# Shaping a Minibinder Against Mediator Subunit 11

The starting design was a 64-residue helical minibinder that laid its first and third helices against the target, the putative mediator of RNA polymerase II transcription subunit 11 from Dictyosteliaceae.

Target sequence: MNSLSILNNIEDKVVEAINTAALSLESLSASLDIENTNENFSKFQTQSDKFYNLVKKDIHKGLIDFIDSMTDIAPFDHSSYLKKSELEVSHNFTEIILSHLEDLNNIVENNQEKQEKEKQEKEKLEKEKLEKEKQQSNEMNID

Starting binder sequence: SRERLEEATRRAREEAEEAAERLRPRPPDKAERIERALEELERAENAVEVLRAIENFLGIFNGR

This is the structural model for those sequences.
């Protein structure tokens, strides 16, 4: 699997994690209803655990493994170089690496204009859906 | 896959807002943590920030 293919797979896991989180939050809200309170709270806990495992095992570990594979293709192999690589891996690098992944995703997107049009269209749909009234949760109550 | 990321993020924001709305009056000792976590999720600009904000939000209710 080449480098771009590996990052695309990790991105798919990020999407799956966020979707799992949304399901977990839906279950949490449903657990507040009198019917099936225990069942819905158990779903919340299970889906939250799945979310944490996706982040830790598929996303974080996947990025660590990706970085390790890039170290294997370094021009020379010295023990001091290997120690440097370990130090880079040990510094809060999950957040840094995921930030780099987002930067790569933005570059691949290509079209800021197209993206803005789609975003604007989503906002219109969300507005219509919310019915508005006092949806000022967006402070974007613009006339 | 970018559209999938954006849609998943939008849904997670909607569900977090719904959960917070229903929970805010019940656990008053957590109300400020909930508001801060919602603000972090709303202000997130990339996938890393979204994942971290969601992790923080879920932690309020999982004892993490």
């Amino acid at each position: 699997m080449n480098s771009l293919s590996i990052l695309n797979n990790i991105e798919d896991k990020v999407v799956e994690a966020i979707n799992t989180a949304a399901l977990s939050l839906e279950s949490l809200s449903a657990s507040l209803d009198i019917e099936n309170t225990n069942e819905n709270f158990s779903k919340f806990q299970t889906q939250s655990d799945k979310f944490y495992n996706l982040v830790k095992k598929d996303i974080h570990k996947g990025l660590i493994d990706f970085i390790d594979s890039m170290t294997d293709i370094a021009p020379f192999d010295h023990s001091s170089y290997l120690k440097k690589s370990e130090l880079e891996v040990s510094h809060n690098f999950t957040e840094i690496i995921l930030s780099h992944l987002e930067d790569l995703n933005n570059i691949v997107e290509n079209n800021q204009e197209k993206q803005e049009k789609e975003k604007q269209e989503k906002e219109k749909l969300e507005k219509e859906k919310l019915e508005k009234e006092k949806q000022q949760s967006n402070e974007m109550n613009i006339d | 896959s970018r559209e999938r990321l954006e849609e998943a993020t939008r849904r997670a924001r909607e569900e977090a807002e719904e959960a917070a709305e229903r929970l805010r009056p019940r656990p008053p000792d957590k109300a400020e943590r909930i508001e801060r976590a919602l603000e972090e999720l709303e202000r997130a600009e990339n996938a890393v920030e979204v994942l971290r904000a969601i992790e923080n939000f879920l932690g309020i209710f999982n004892g993490r």

Binder helix 1 ran along the target from Asp12 to Asp33, mixing salt bridges with nonpolar contacts. Helix 3 rested on the target's Ile18, Leu25, Phe44 and Phe51. All structures and binding outcomes here were computed, and none was tested experimentally.

Each step made replacements in the incumbent, the best binder so far, and was judged against it.

## The two contact helices

In step 1, Glu6 to Trp, Glu15 to Ile and Val50 to Leu left predicted binding greatly weakened. No reliable pose emerged. Glu6 had lacked a steady partner, Glu15 had lain against target Ala22, Leu25 and Glu26, and Val50 had touched target Ile18. Removing the like-charge pairing with Glu26 was not enough in this combination.

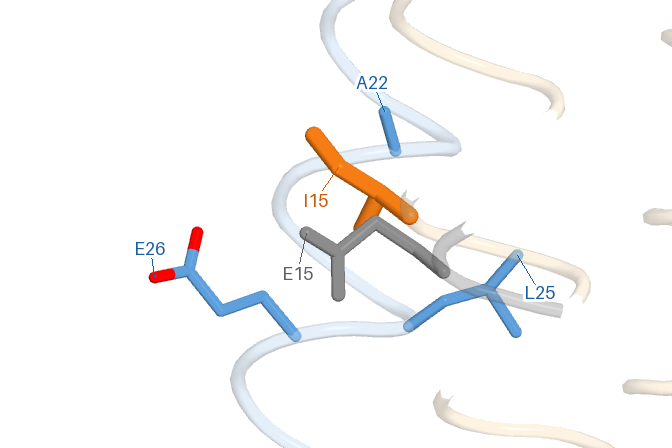
Glu15 to Ile beside target Ala22, Leu25 and Glu26, with the old side chain gray, the new one orange and target residues blue. The close-ups each come from a single predicted structure, whose polar contacts are dashed; the text goes by what most predictions agree on, which may be fewer bonds.

Under step 2's Leu23 to Val, Leu58 to Ser and Arg64 to Lys, predicted affinity fell sharply, and the binder could not be placed with confidence. Leu23 had covered target Leu28 and Leu32, and Leu58 target Leu25 and Phe51, while Arg64 was peripheral. Shrinking both leucines probably sacrificed hydrophobic contact.

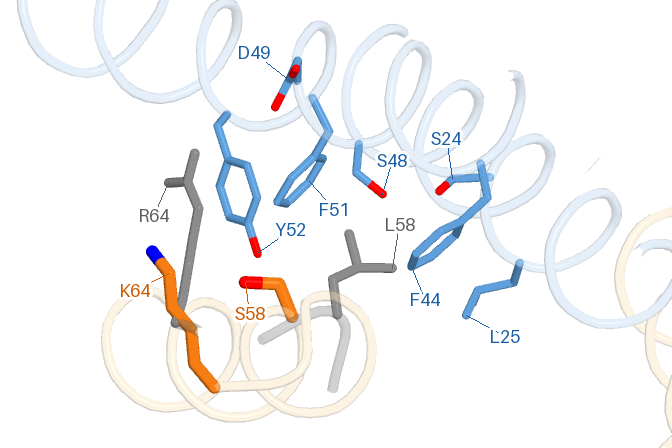
Leu58 to Ser and Arg64 to Lys near target Leu25, Phe51 and Tyr52.

In step 3, the model indicated that Leu51 to Arg, Arg52 to Gly and Ile54 to Val severely weakened the interface. The pose became uncertain. Arginine brought charge to a site lined by target Val14, Phe51 and Leu98, glycine could not keep the salt bridge to target Glu95, and valine offered less to target Ile18, Ala21 and Phe51. Any of these could have contributed.

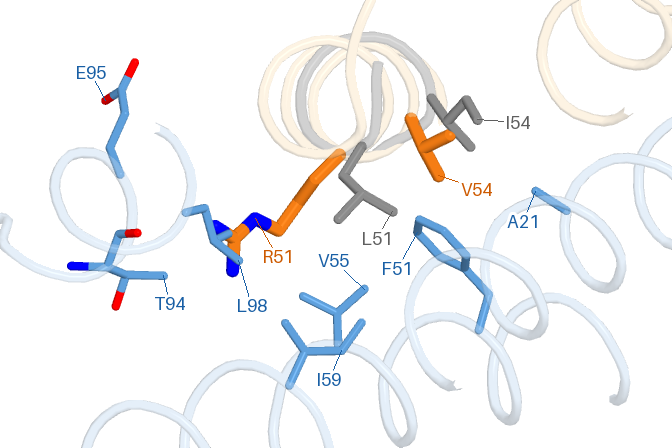
Leu51 to Arg and Ile54 to Val near target Ala21, Phe51 and Leu98.

Step 4 placed Glu18 to Asp and Glu55 to Arg in the binder, greatly weakening predicted binding and leaving no dependable pose. Glu18 had only grazed target Ser29, whereas Glu55 had leaned on target Phe51 and Tyr52. Those contacts did not reveal whether the charge reversal was responsible.

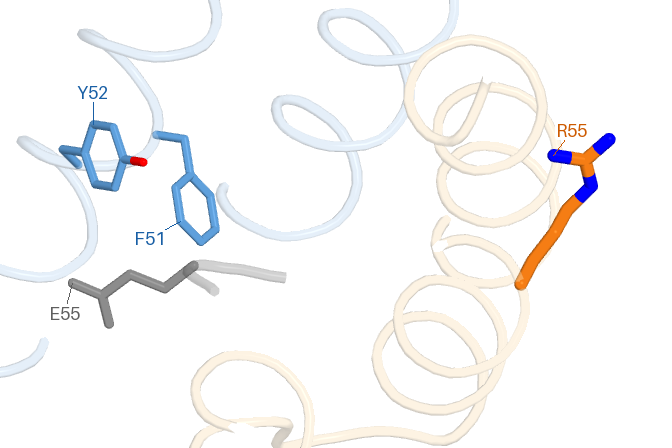
Glu55 to Arg beside target Phe51 and Tyr52.

With Leu5 to Ala, Phe61 to Leu and Arg64 to Lys in step 5, predicted binding was far weaker than the incumbent's. The binder's placement was again unresolved. Leu5 had met target Val15, and Phe61 target Leu28 and Phe44, so the smaller side chains may have loosened both ends of the interface.

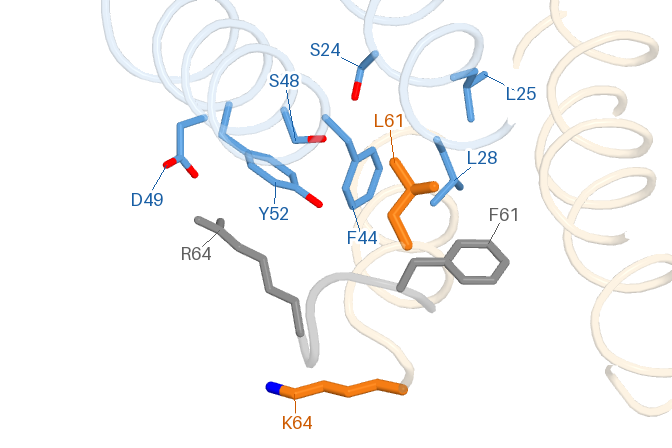
Arg64 to Lys and Phe61 to Leu near target Leu28, Phe44 and Tyr52.

## The middle of helix 1 and the binder's ends

Under Glu15 to Ser, Ala19 to Leu and Asn62 to Tyr in step 6, predicted affinity rose sharply, and this variant became the incumbent. Ser15 replaced the like-charge pairing with hydrogen bonds to target Glu26 and the backbone of target Ala22. Leu19 traded a backbone hydrogen bond to target Ser29 for packing against that residue and Leu28.

In the terminal loop, Asn62 had touched only target Phe44. The broader Tyr62 also covered target Gln45, Ser48, Asp49 and Tyr52, and hydrogen-bonded to Asp49. Some contacts of binder Arg22, Leu23 and Arg26 lapsed. All three replacements made chemical sense, but their shares of the gain could not be separated.

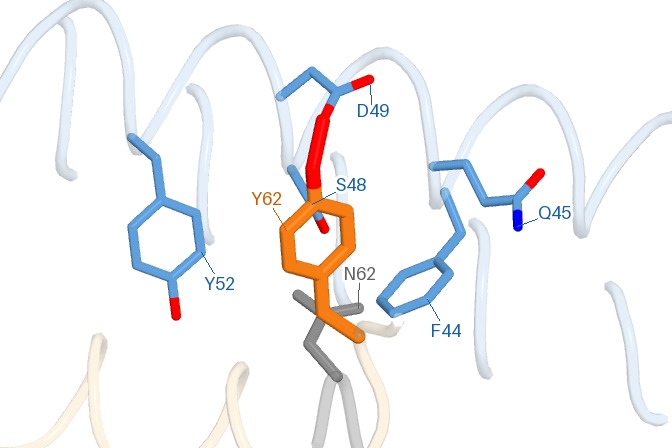
Asn62 to Tyr beside target Phe44, Gln45, Ser48, Asp49 and Tyr52.

In step 7, the model suggested that Leu5 to Pro and Thr9 to Ile left the interface about as strong, so the incumbent stayed. Pro5 still met target Val15, and position 9 still only brushed target Ile18. The binder shifted, losing its Arg4 salt bridge to target Asp12 but gaining a hydrogen bond from Glu3 to target Asn19. Proline was perhaps tolerated because it lay near the helix's start.

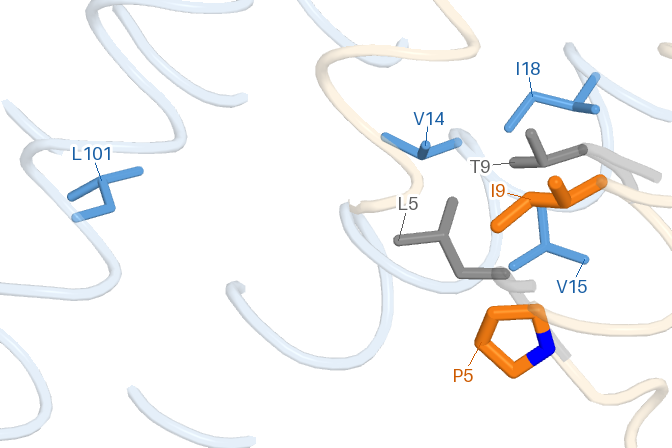
Leu5 to Pro and Thr9 to Ile near target Val15 and Ile18.

Step 8's Arg4 to Asn, Ser15 to Gln and Ala16 to Gly greatly weakened predicted binding, and no credible pose remained. Asparagine could not form the salt bridge to target Asp12, and glutamine may have been too long for serine's place beside target Ala22 and Glu26. Ala16 had scarcely reached target Leu25, but glycine may have destabilized the helix.

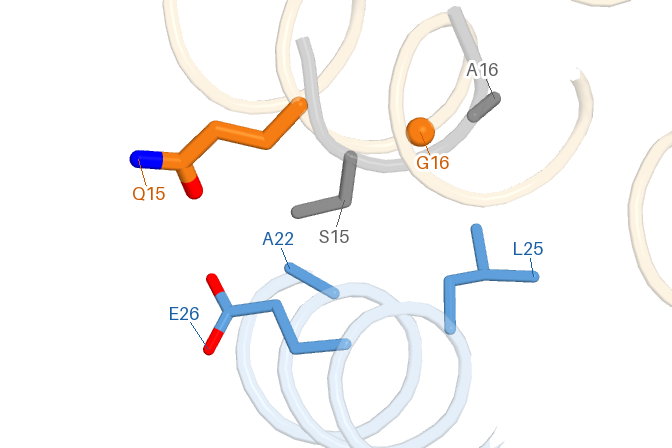
Ser15 to Gln and Ala16 to Gly near target Ala22, Leu25 and Glu26.

In step 9, Ser15 to Glu, Val48 to Ala and Phe61 to Leu left predicted binding far below the incumbent's, without a trustworthy pose. Glutamate presumably renewed the repulsion with target Glu26, although the starting design had accommodated it. The other replacements trimmed side chains facing target Leu98, Leu28 and Phe44.

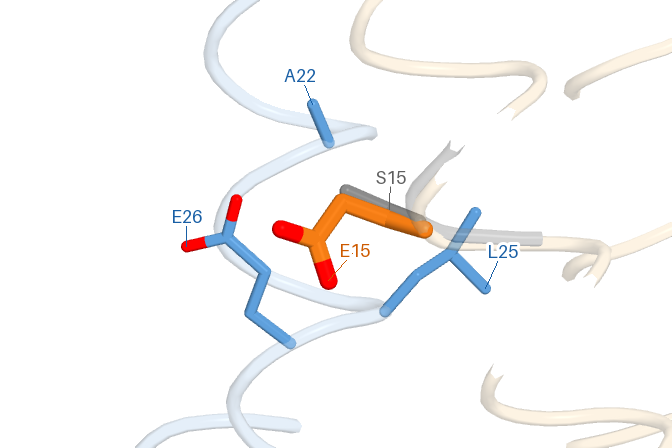
Ser15 to Glu beside target Ala22, Leu25 and Glu26.

## The nonpolar face of helix 3

Under Ile54 to Leu and Arg64 to His in step 10, predicted affinity went up, making this the new incumbent. Leu54 kept the same target partners, Ile18, Ala21 and Phe51, and neither residue at position 64 made a lasting contact. The pose shifted, and Val48 left target Leu98. Leucine may have fitted better or steadied the helix, but the contacts did not explain the gain.

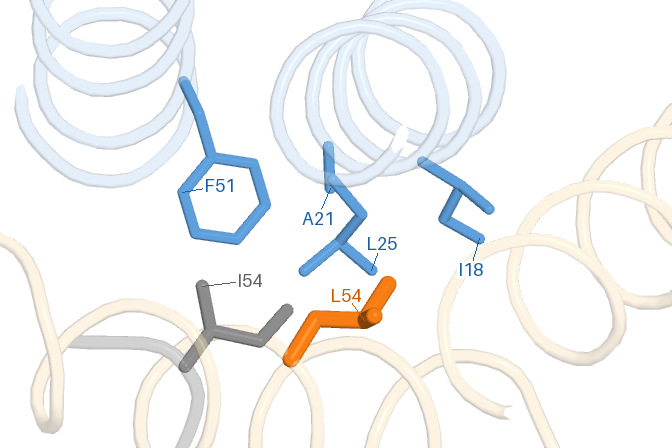
Ile54 to Leu among target Ile18, Ala21, Leu25 and Phe51.

In step 11, the model indicated that Arg4 to Leu, Val48 to Gly and Leu58 to Ile left binding roughly unchanged, and they were not kept. Leu4 retained target Val15 but lost the salt bridge to Asp12, and Gly48 gave up target Asn105. Ile58 kept leucine's partners and added target Phe44, while binder Arg52 paired with target Glu95. Gains and losses may have balanced.

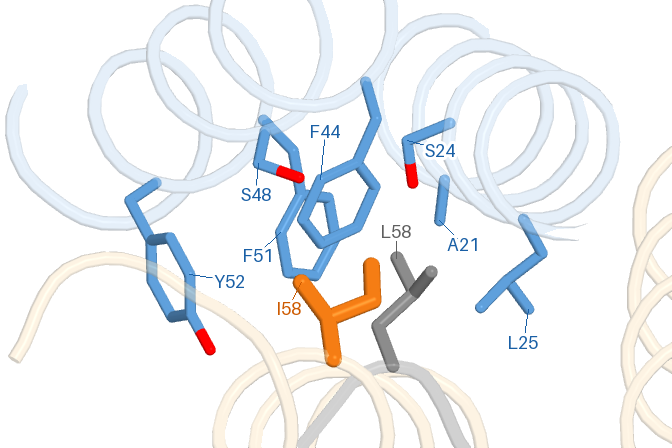
Leu58 to Ile near target Leu25, Phe44, Phe51 and Tyr52.

Step 12 put Arg11 to Asn, Glu18 to His and Leu51 to Trp in the binder, greatly weakening predicted binding. No convincing pose was found. Position 18 was marginal, but asparagine forfeited the salt bridge to target Glu26, and tryptophan may have crowded leucine's site among target Val14, Ile18 and Phe51.

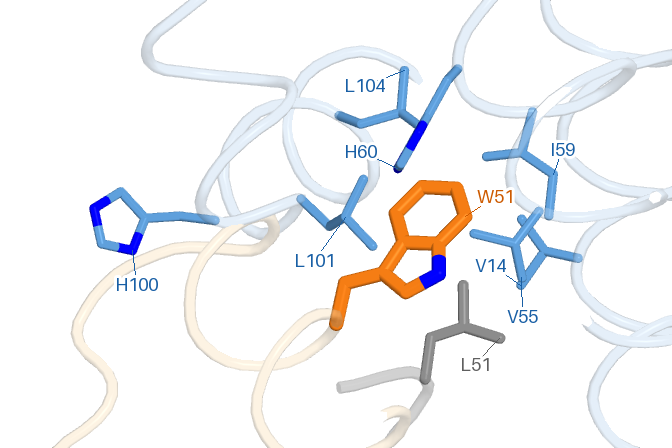
Leu51 to Trp near target Val14, Val55 and Ile59.

## The terminal loop and flanking helices

With Glu18 to Pro, Leu23 to Ile and Tyr62 to Phe in step 13, predicted binding was much weaker than the incumbent's. In a shifted pose, Ile23 still touched target Leu32, and Phe62 kept tyrosine's packing but lost the hydrogen bond to target Asp49. Pro18 had no steady partner and may have distorted the middle of helix 1, so the missing hydroxyl could not be blamed alone.

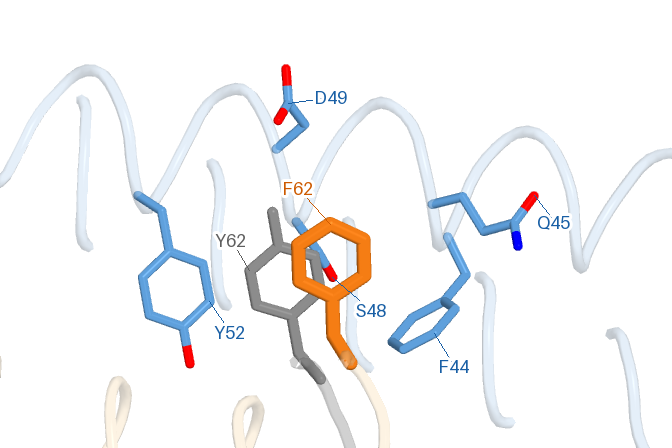
Tyr62 to Phe beside target Phe44, Asp49 and Tyr52.

Under step 14's Leu5 to Ile, Leu19 to Lys and Tyr62 to Leu, predicted affinity dropped steeply, leaving the pose in doubt. The change beside target Val15 was conservative. However, lysine put charge near target Leu28, and leucine lacked tyrosine's ring and its hydroxyl for target Asp49, both plausible costs.

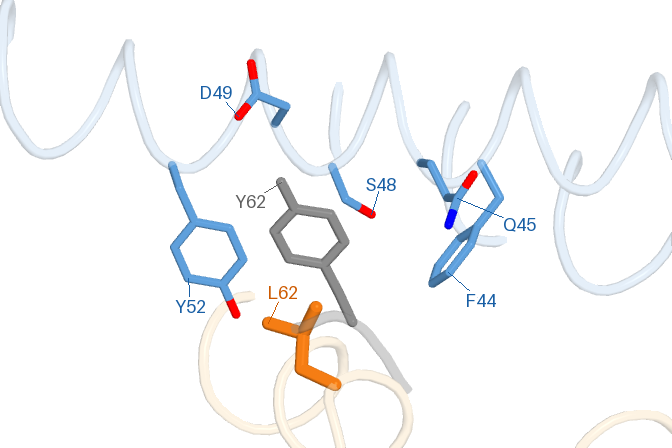
Tyr62 to Leu beside target Phe44, Asp49 and Tyr52.

## The surface around target Ile18 and Phe51

In step 15, the model indicated that Ala8 to His, Arg52 to His and Leu54 to Val severely weakened the interface. His8 reached target Asn19 as well as Ile18, while His52 merely skimmed target Asp103. The binder moved, Val54 and Leu51 both lost target Ile18, and the polar links to target Asp12 and from Ser15 to target Glu26 broke. A larger residue at 8 and a smaller one at 54 may have unsettled the packing.

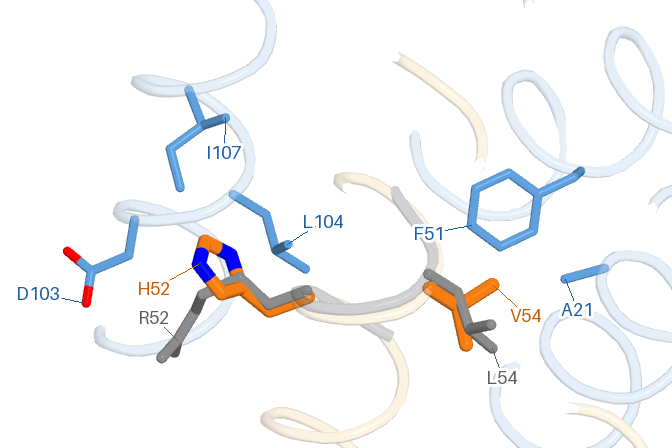
Leu54 to Val and Arg52 to His near target Ala21, Phe51 and Asp103.

Step 16's Val48 to Gly and Leu58 to Ile left predicted binding essentially as it was, and the incumbent remained. Gly48 again lost target Asn105, and Ile58 again added target Phe44. Binder Arg2 and Arg52 gained salt bridges to target Glu102 and Glu95, while Ser15 and Tyr62 shed some packing. This variant differed from step 11's only by retaining Arg4, suggesting that its salt bridge contributed little.

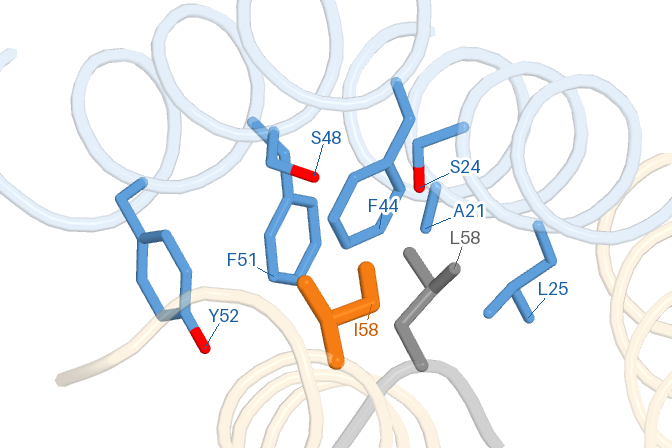
Leu58 to Ile among target Ala21, Leu25, Phe44 and Phe51.

## What the target favored

The best design came from step 10 and carried Ser15, Leu19, Leu54, Tyr62 and His64. Its interface was confidently modeled, and its predicted binding was far better than the starting design's.

Final binder sequence: SRERLEEATRRARESAEELAERLRPRPPDKAERIERALEELERAENAVEVLRALENFLGIFYGH

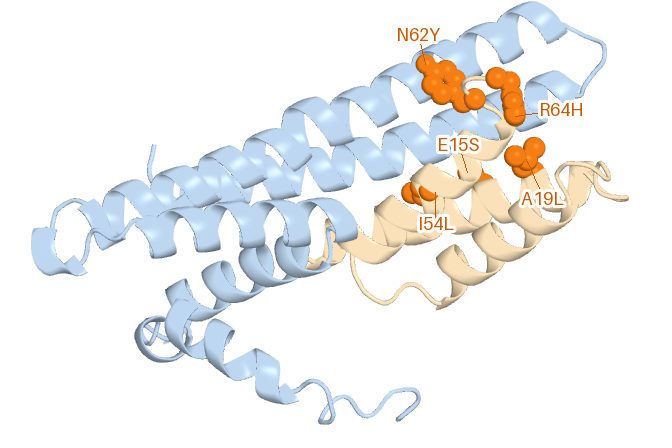
The final complex, with the target pale blue, the binder pale orange and side chains differing from the start as orange spheres.

The predictions favored a continuous nonpolar face on binder helix 3: leucines at 51 and 54 against target Ile18 and Phe51, leucine or isoleucine at 58 against target Leu25, and Phe61 against target Leu28 and Phe44. Tyr62 extended this face and hydrogen-bonded to target Asp49. On helix 1, they favored Arg11 and a small, polar Ser15 beside target Glu26, with leucines at 19 and 23 over target Leu28 and Leu32. Binder positions 4, 5 and 48 appeared more tolerant.

Because replacements came in groups, the warnings were inferences. The predictions disfavored designs with charge or great bulk at binder position 51, smaller side chains at 54, 58, 61 or 62, larger ones at 15, or proline or glycine in the middle of helix 1.